# Shaping a minibinder for an AraC/XylS-type protein

Our target is an HTH araC/xylS-type domain-containing protein, or possibly one domain of it: MKEKRVSALNAEIAEKRRLMRAAYGKACISPTELAAEVGYSPHARFGDMWAQRNGIPPVQLGPRKRVYEIDLVAKAIVQARGMC

We start from this 93-residue minibinder: SSADEARYLRRALRRIVRVIRRFLRRRSDDTEESRRARRILRRIIRRIERFLRSGDDADIVDFFLEVLDWLVALARRYPEAQPLLEAIHRALE

In silico complex, binder last:
């Protein structure tokens, strides 16, 4: 019972990761892209707020440039669905 | 700063309410789906206004994201609400 639910969740996460990697053509997305992905206004602030709420650390590329790993974002998106 | 962020998010919430109210004043189809979507929107307004009256900004980031999540979910379930979501995007630019 618990194992069957976890297996289905893992399959959903893997599919979301595949779809996002295909859509963006890269392993990481910007805060603006993250906001748009979850349906928000494409504002970097909203993407950063969402990542922080979901415990996703940024990958710092420079003083003012950060990105988020698709694999972590996709997992968090699928996990948030299960909480509704 | 934290105070500046809270001020920005409170302004954003007030803009969202204004856009929703404008949308609700428009004529719509008299269908069960349209009535259901409009009832949800009125509920969202009441929750936002209750939060704004509280003056308590401790949870404003989490609450703001909840509001956005509710609106996204509404627009996905009720396609007639897609123009509302687009208007909200524009108001938050």

The site on the target runs from Glu37 and Val38, through a loop carrying Gly39, Tyr40, Ser41 and His43, to the helical residues Arg45, Phe46, Met49, Trp50 and Arg53. The binder meets it with helices 1, 3 and 4.

All the structures and outcomes here are computed, and none is measured. Each variant is built on the best design so far, which we call the parent.

## Helix 3 and its neighbours

We begin with F64V, L65F and E93M. The binder's Phe64 rests on target Phe46, its Leu65 lies against Tyr40, Met49 and Arg53, and its Glu93 grazes His43. The model says these changes greatly weaken the interface. No reliable binding arrangement emerges, and we cannot assign the loss to any one change.

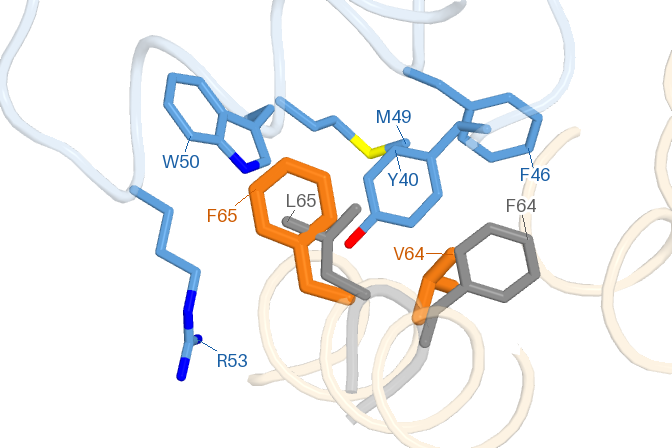
L65F and F64V near target Tyr40, Phe46, Met49, Trp50 and Arg53, with old side chains gray, new ones orange and target residues blue. These views use one predicted model apiece and draw its polar contacts as dashes; the text counts only contacts that most of the models share.

Next, L68M replaces a helix 3 leucine that touches target Tyr40 and Phe46. Predicted affinity is higher than the parent's, so we keep it. Met68 retains Tyr40 but gives up Phe46, while the binder's Glu93 settles against His43. Perhaps the flexible, unbranched methionine lets the surfaces fit more comfortably.

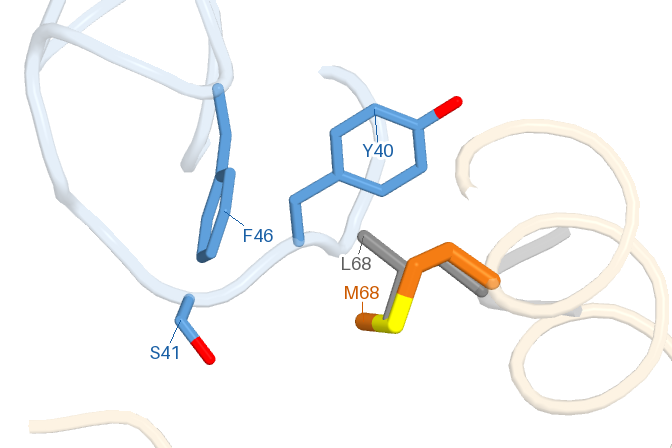
L68M beside target Tyr40, Ser41 and Phe46.

Now take V61H, E66F and D69T. The binder's Val61 touches target Met49, its Glu66 brushes Arg53, and its Asp69 hydrogen-bonds to Tyr40 and forms a salt bridge with Arg53. This variant is predicted to be a far poorer binder than the parent, and its placement is uncertain. Removing acidic groups near an arginine may contribute, though the changes are not separated.

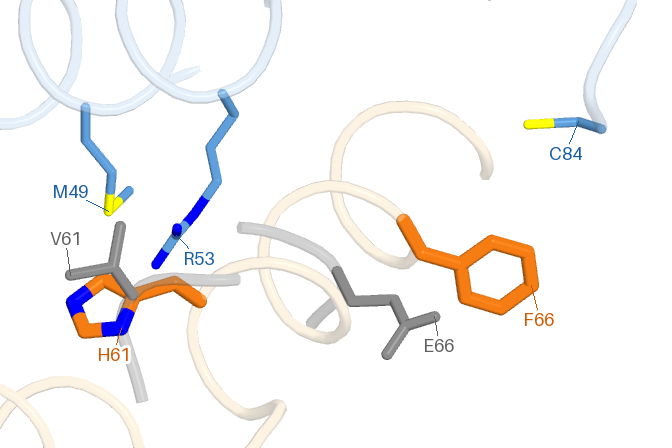
V61H and E66F with target Met49, Arg53 and Cys84.

E66D shortens that same glutamate, which hardly reaches target Arg53. The predicted outcome is a gain of affinity, and this becomes the parent. Asp66 now makes a salt bridge with Arg53. The charge is unchanged, so the likely benefit is a better-placed carboxylate.

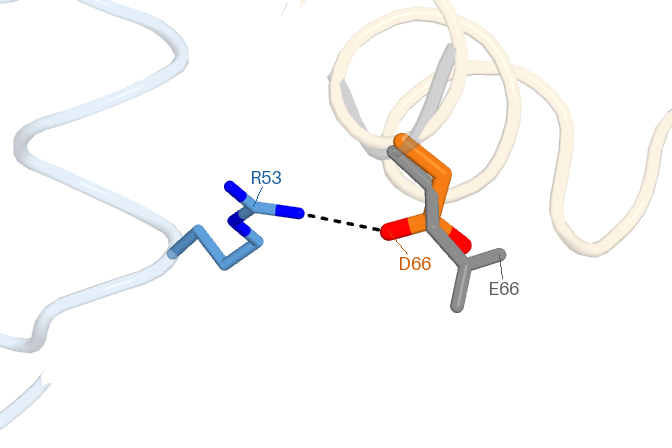
E66D beside target Arg53.

Consider D62W, V72E and L92R. On helix 3, Asp62 skims target Arg53 and Val72 covers Gly39. On helix 4, Leu92 leans on target Phe46 and has a backbone hydrogen bond with His43. Were the binder to take these on, we would expect a large loss of binding. The model finds no convincing complex, possibly because charges now occupy nonpolar contacts, though the bulky tryptophan could also matter.

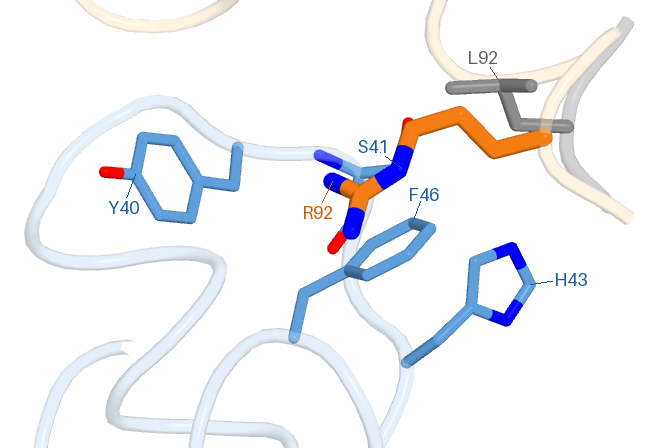
L92R laid onto the parent's pose, with target Tyr40, Ser41, His43 and Phe46.

## Around the target's Arg45 and Met49

The next variant combines E5Q, D59G and V61S. Glu5, on helix 1, lightly touches target Arg45 and Met49; the binder's loop residue Asp59 has no lasting partner, and its Val61 sits against Met49. With these in place, the binder is predicted to outbind the parent, and all three go forward.

Gln5 hydrogen-bonds to target Arg45, while Ser61 only brushes Met49. Elsewhere, the binder's Leu65 gains Trp50 and its Glu93 loosens from His43. The hydrogen bond may help, or the smaller serine may let helix 3 settle differently, but the credit belongs to the set.

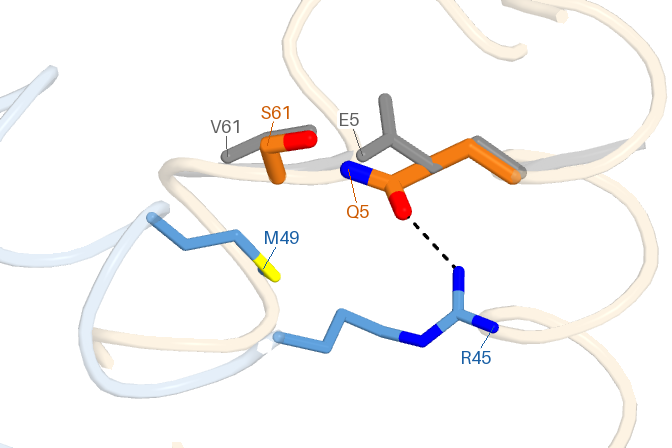
E5Q and V61S near target Arg45 and Met49.

L65Y changes just the leucine now nestled among target Tyr40, Met49, Trp50 and Arg53. According to the model, it severely weakens the interface. There is no dependable structure to inspect, but a large, rigid ring probably fits poorly in so enclosed a space.

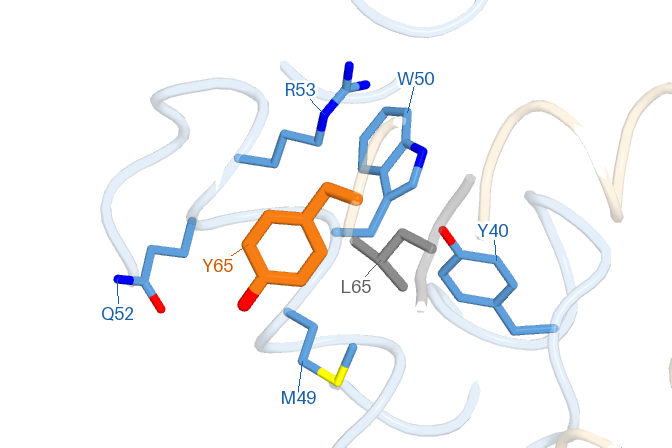
L65Y among target Tyr40, Met49, Trp50, Gln52 and Arg53.

What about Y8W, S61Q and L65F? Besides Leu65, these replace helix 1's Tyr8, which lies on target Arg45 and Phe46, and Ser61, at the edge of Met49. Computed affinity falls far below the parent's, with no trustworthy placement. Crowding at position 65 would fit, although the other side chains also grow.

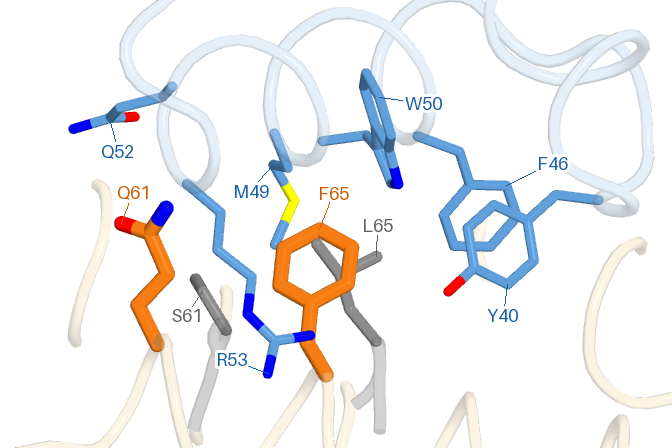
L65F and S61Q near target Tyr40, Phe46, Met49, Trp50 and Arg53.

Then come F64L, L65M and L92Y. The binder's Phe64 contacts target Phe46 and Met49, its Leu65 fills the same niche, and its Leu92 meets Phe46. The prediction is a much poorer binder, with no clear docking position. Reshaping so much nonpolar surface at once may spoil the fit.

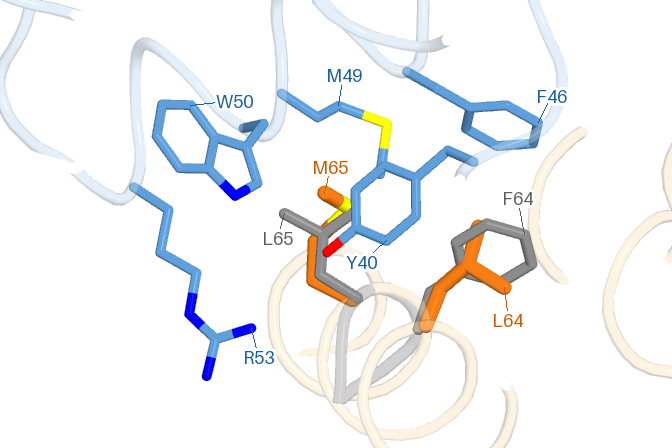
L65M and F64L against target Tyr40, Phe46, Met49, Trp50 and Arg53.

Y8R, L9Y and L65I alter the binder's tyrosine on target Arg45 and Phe46, its neighbouring leucine on Met49, and Leu65 again. A large loss of affinity is predicted, and the new contacts cannot be read reliably. Arg8 might repel the target's Arg45, or isoleucine's different branching might fit badly; neither is tested alone.

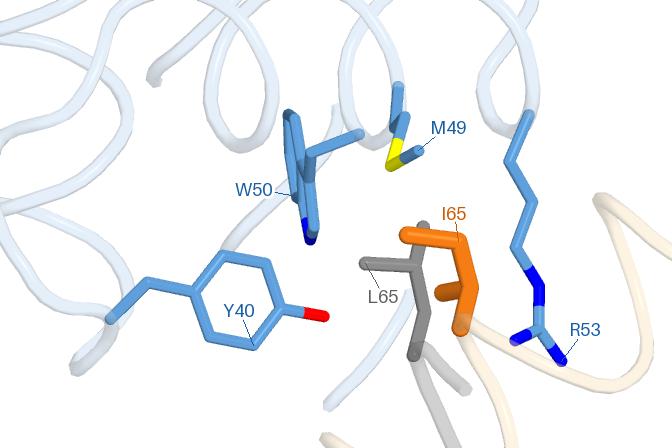
L65I among target Tyr40, Met49, Trp50 and Arg53.

## The chain ends and helix 4

E93T changes the binder's terminal residue, which just grazes target His43. If the binder adopted it, we would expect essentially no change in binding, so the parent stays. Thr93 makes no persistent contact, suggesting there is little here to lose.

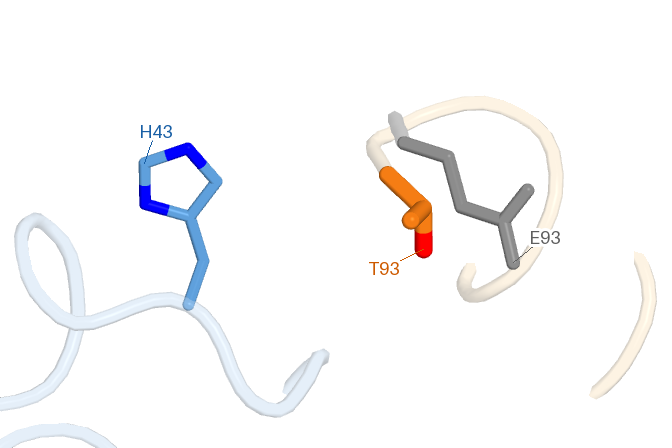
E93T near target His43.

E93A trims the same glutamate beside His43 to a methyl side chain. In the model, the binder appears to roughly match the parent, which we retain. Ala93 still brushes His43, so the charge seems dispensable.

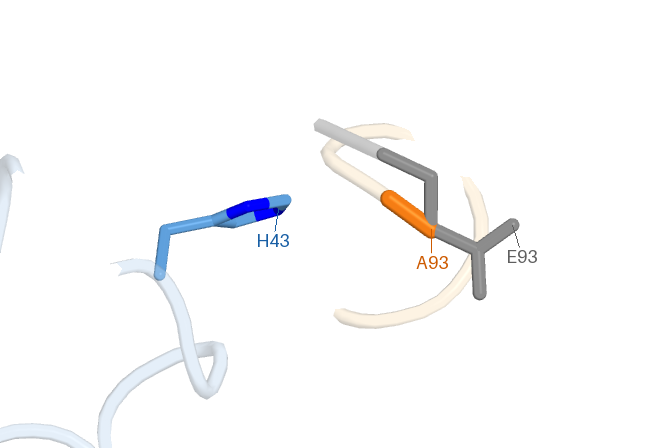
E93A near target His43.

At the other end, Q5N shortens the amide that hydrogen-bonds to target Arg45. The model says the interface stays about as strong, and Gln5 remains. Asn5 also bonds to Arg45, which probably explains the tie.

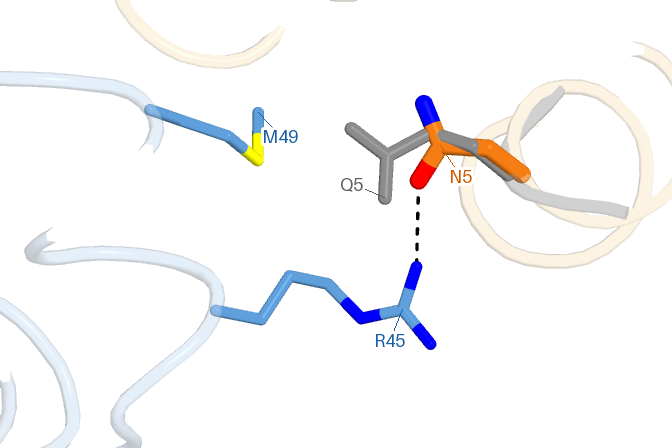
Q5N with target Arg45 and Met49.

On helix 4, L85F enlarges a leucine that scarcely meets target Gly39. Predicted affinity is lower than the parent's. Phe85 adds no firmer contact, while the binder's His89 loses both its hydrogen bond to the Gly39 backbone and its packing against Tyr40. The ring may nudge His89 out of position.

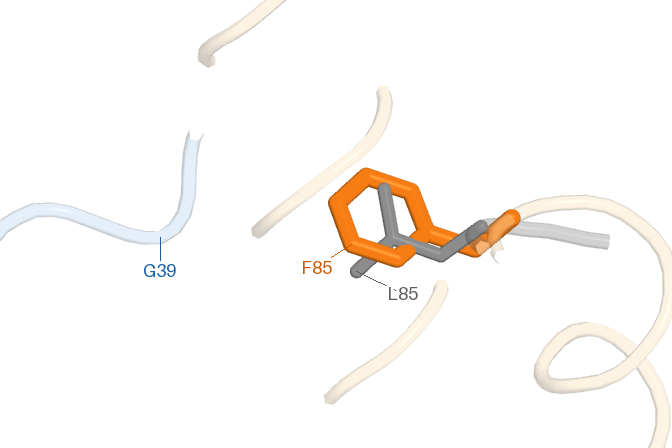
L85F beside target Gly39.

## The nonpolar centre

Now we combine Y8F, L9S and L65F. The binder's Tyr8 covers target Arg45 and Phe46, its Leu9 touches Met49, and its Leu65 sits among Tyr40, Met49, Trp50 and Arg53. Against the parent, this is predicted to be a far poorer binder, without a well-defined complex. A ring at position 65 is again suspect, but losing Leu9's nonpolar surface could also hurt.

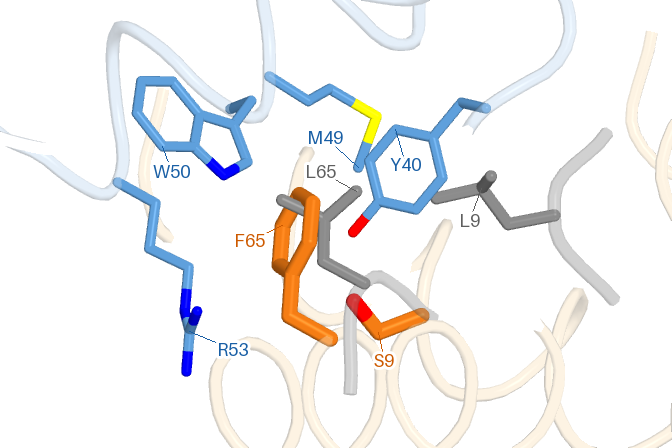
L65F and L9S near target Tyr40, Met49, Trp50 and Arg53.

F64W enlarges the helix 3 ring that rests on target Phe46 and Met49. The predicted outcome is a loss of affinity, so Phe64 stays. Trp64 touches the same partners, and the contacts do not explain the difference.

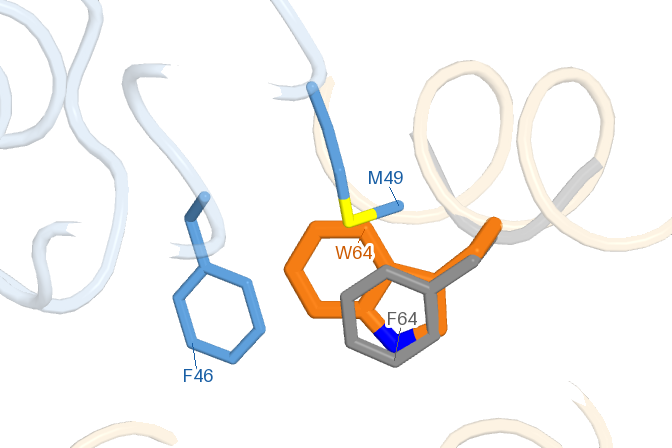
F64W against target Phe46 and Met49.

## The whole interface

The best design carries E5Q, D59G, V61S, E66D and L68M. It has a confidently modelled interface and is predicted to bind far better than the start. Here is its sequence: SSADQARYLRRALRRIVRVIRRFLRRRSDDTEESRRARRILRRIIRRIERFLRSGDDAGISDFFLDVMDWLVALARRYPEAQPLLEAIHRALE

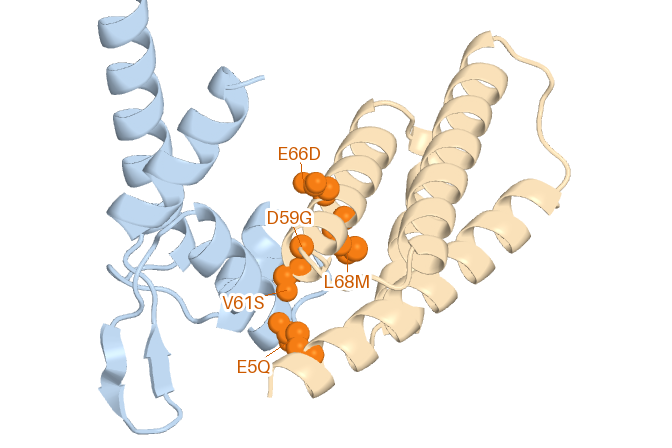
The final complex, with the target pale blue, the binder pale orange and side chains that differ from the start as orange spheres.

So what does this target want? The predictions favor a closely fitted nonpolar centre, with binder Leu65 among target Tyr40, Met49, Trp50 and Arg53, Phe64 against Phe46 and Met49, and Met68 on Tyr40. The binder's Tyr8, Leu9, Val72 and Leu92 extend that packing, though none is tested alone.

Around this centre, they favor well-placed polar groups on the binder: aspartates at 66 and 69 for target Arg53, with Asp69 also bonding to Tyr40, an amide at 5 for Arg45, and His89 for the Gly39 backbone. Position 93 appears tolerant.

They argue against extra bulk at binder positions 64 and 85, and against tyrosine at 65. Phenylalanine, methionine and isoleucine at 65 also accompany large predicted losses, always alongside other changes, so leucine remains the best-supported choice there.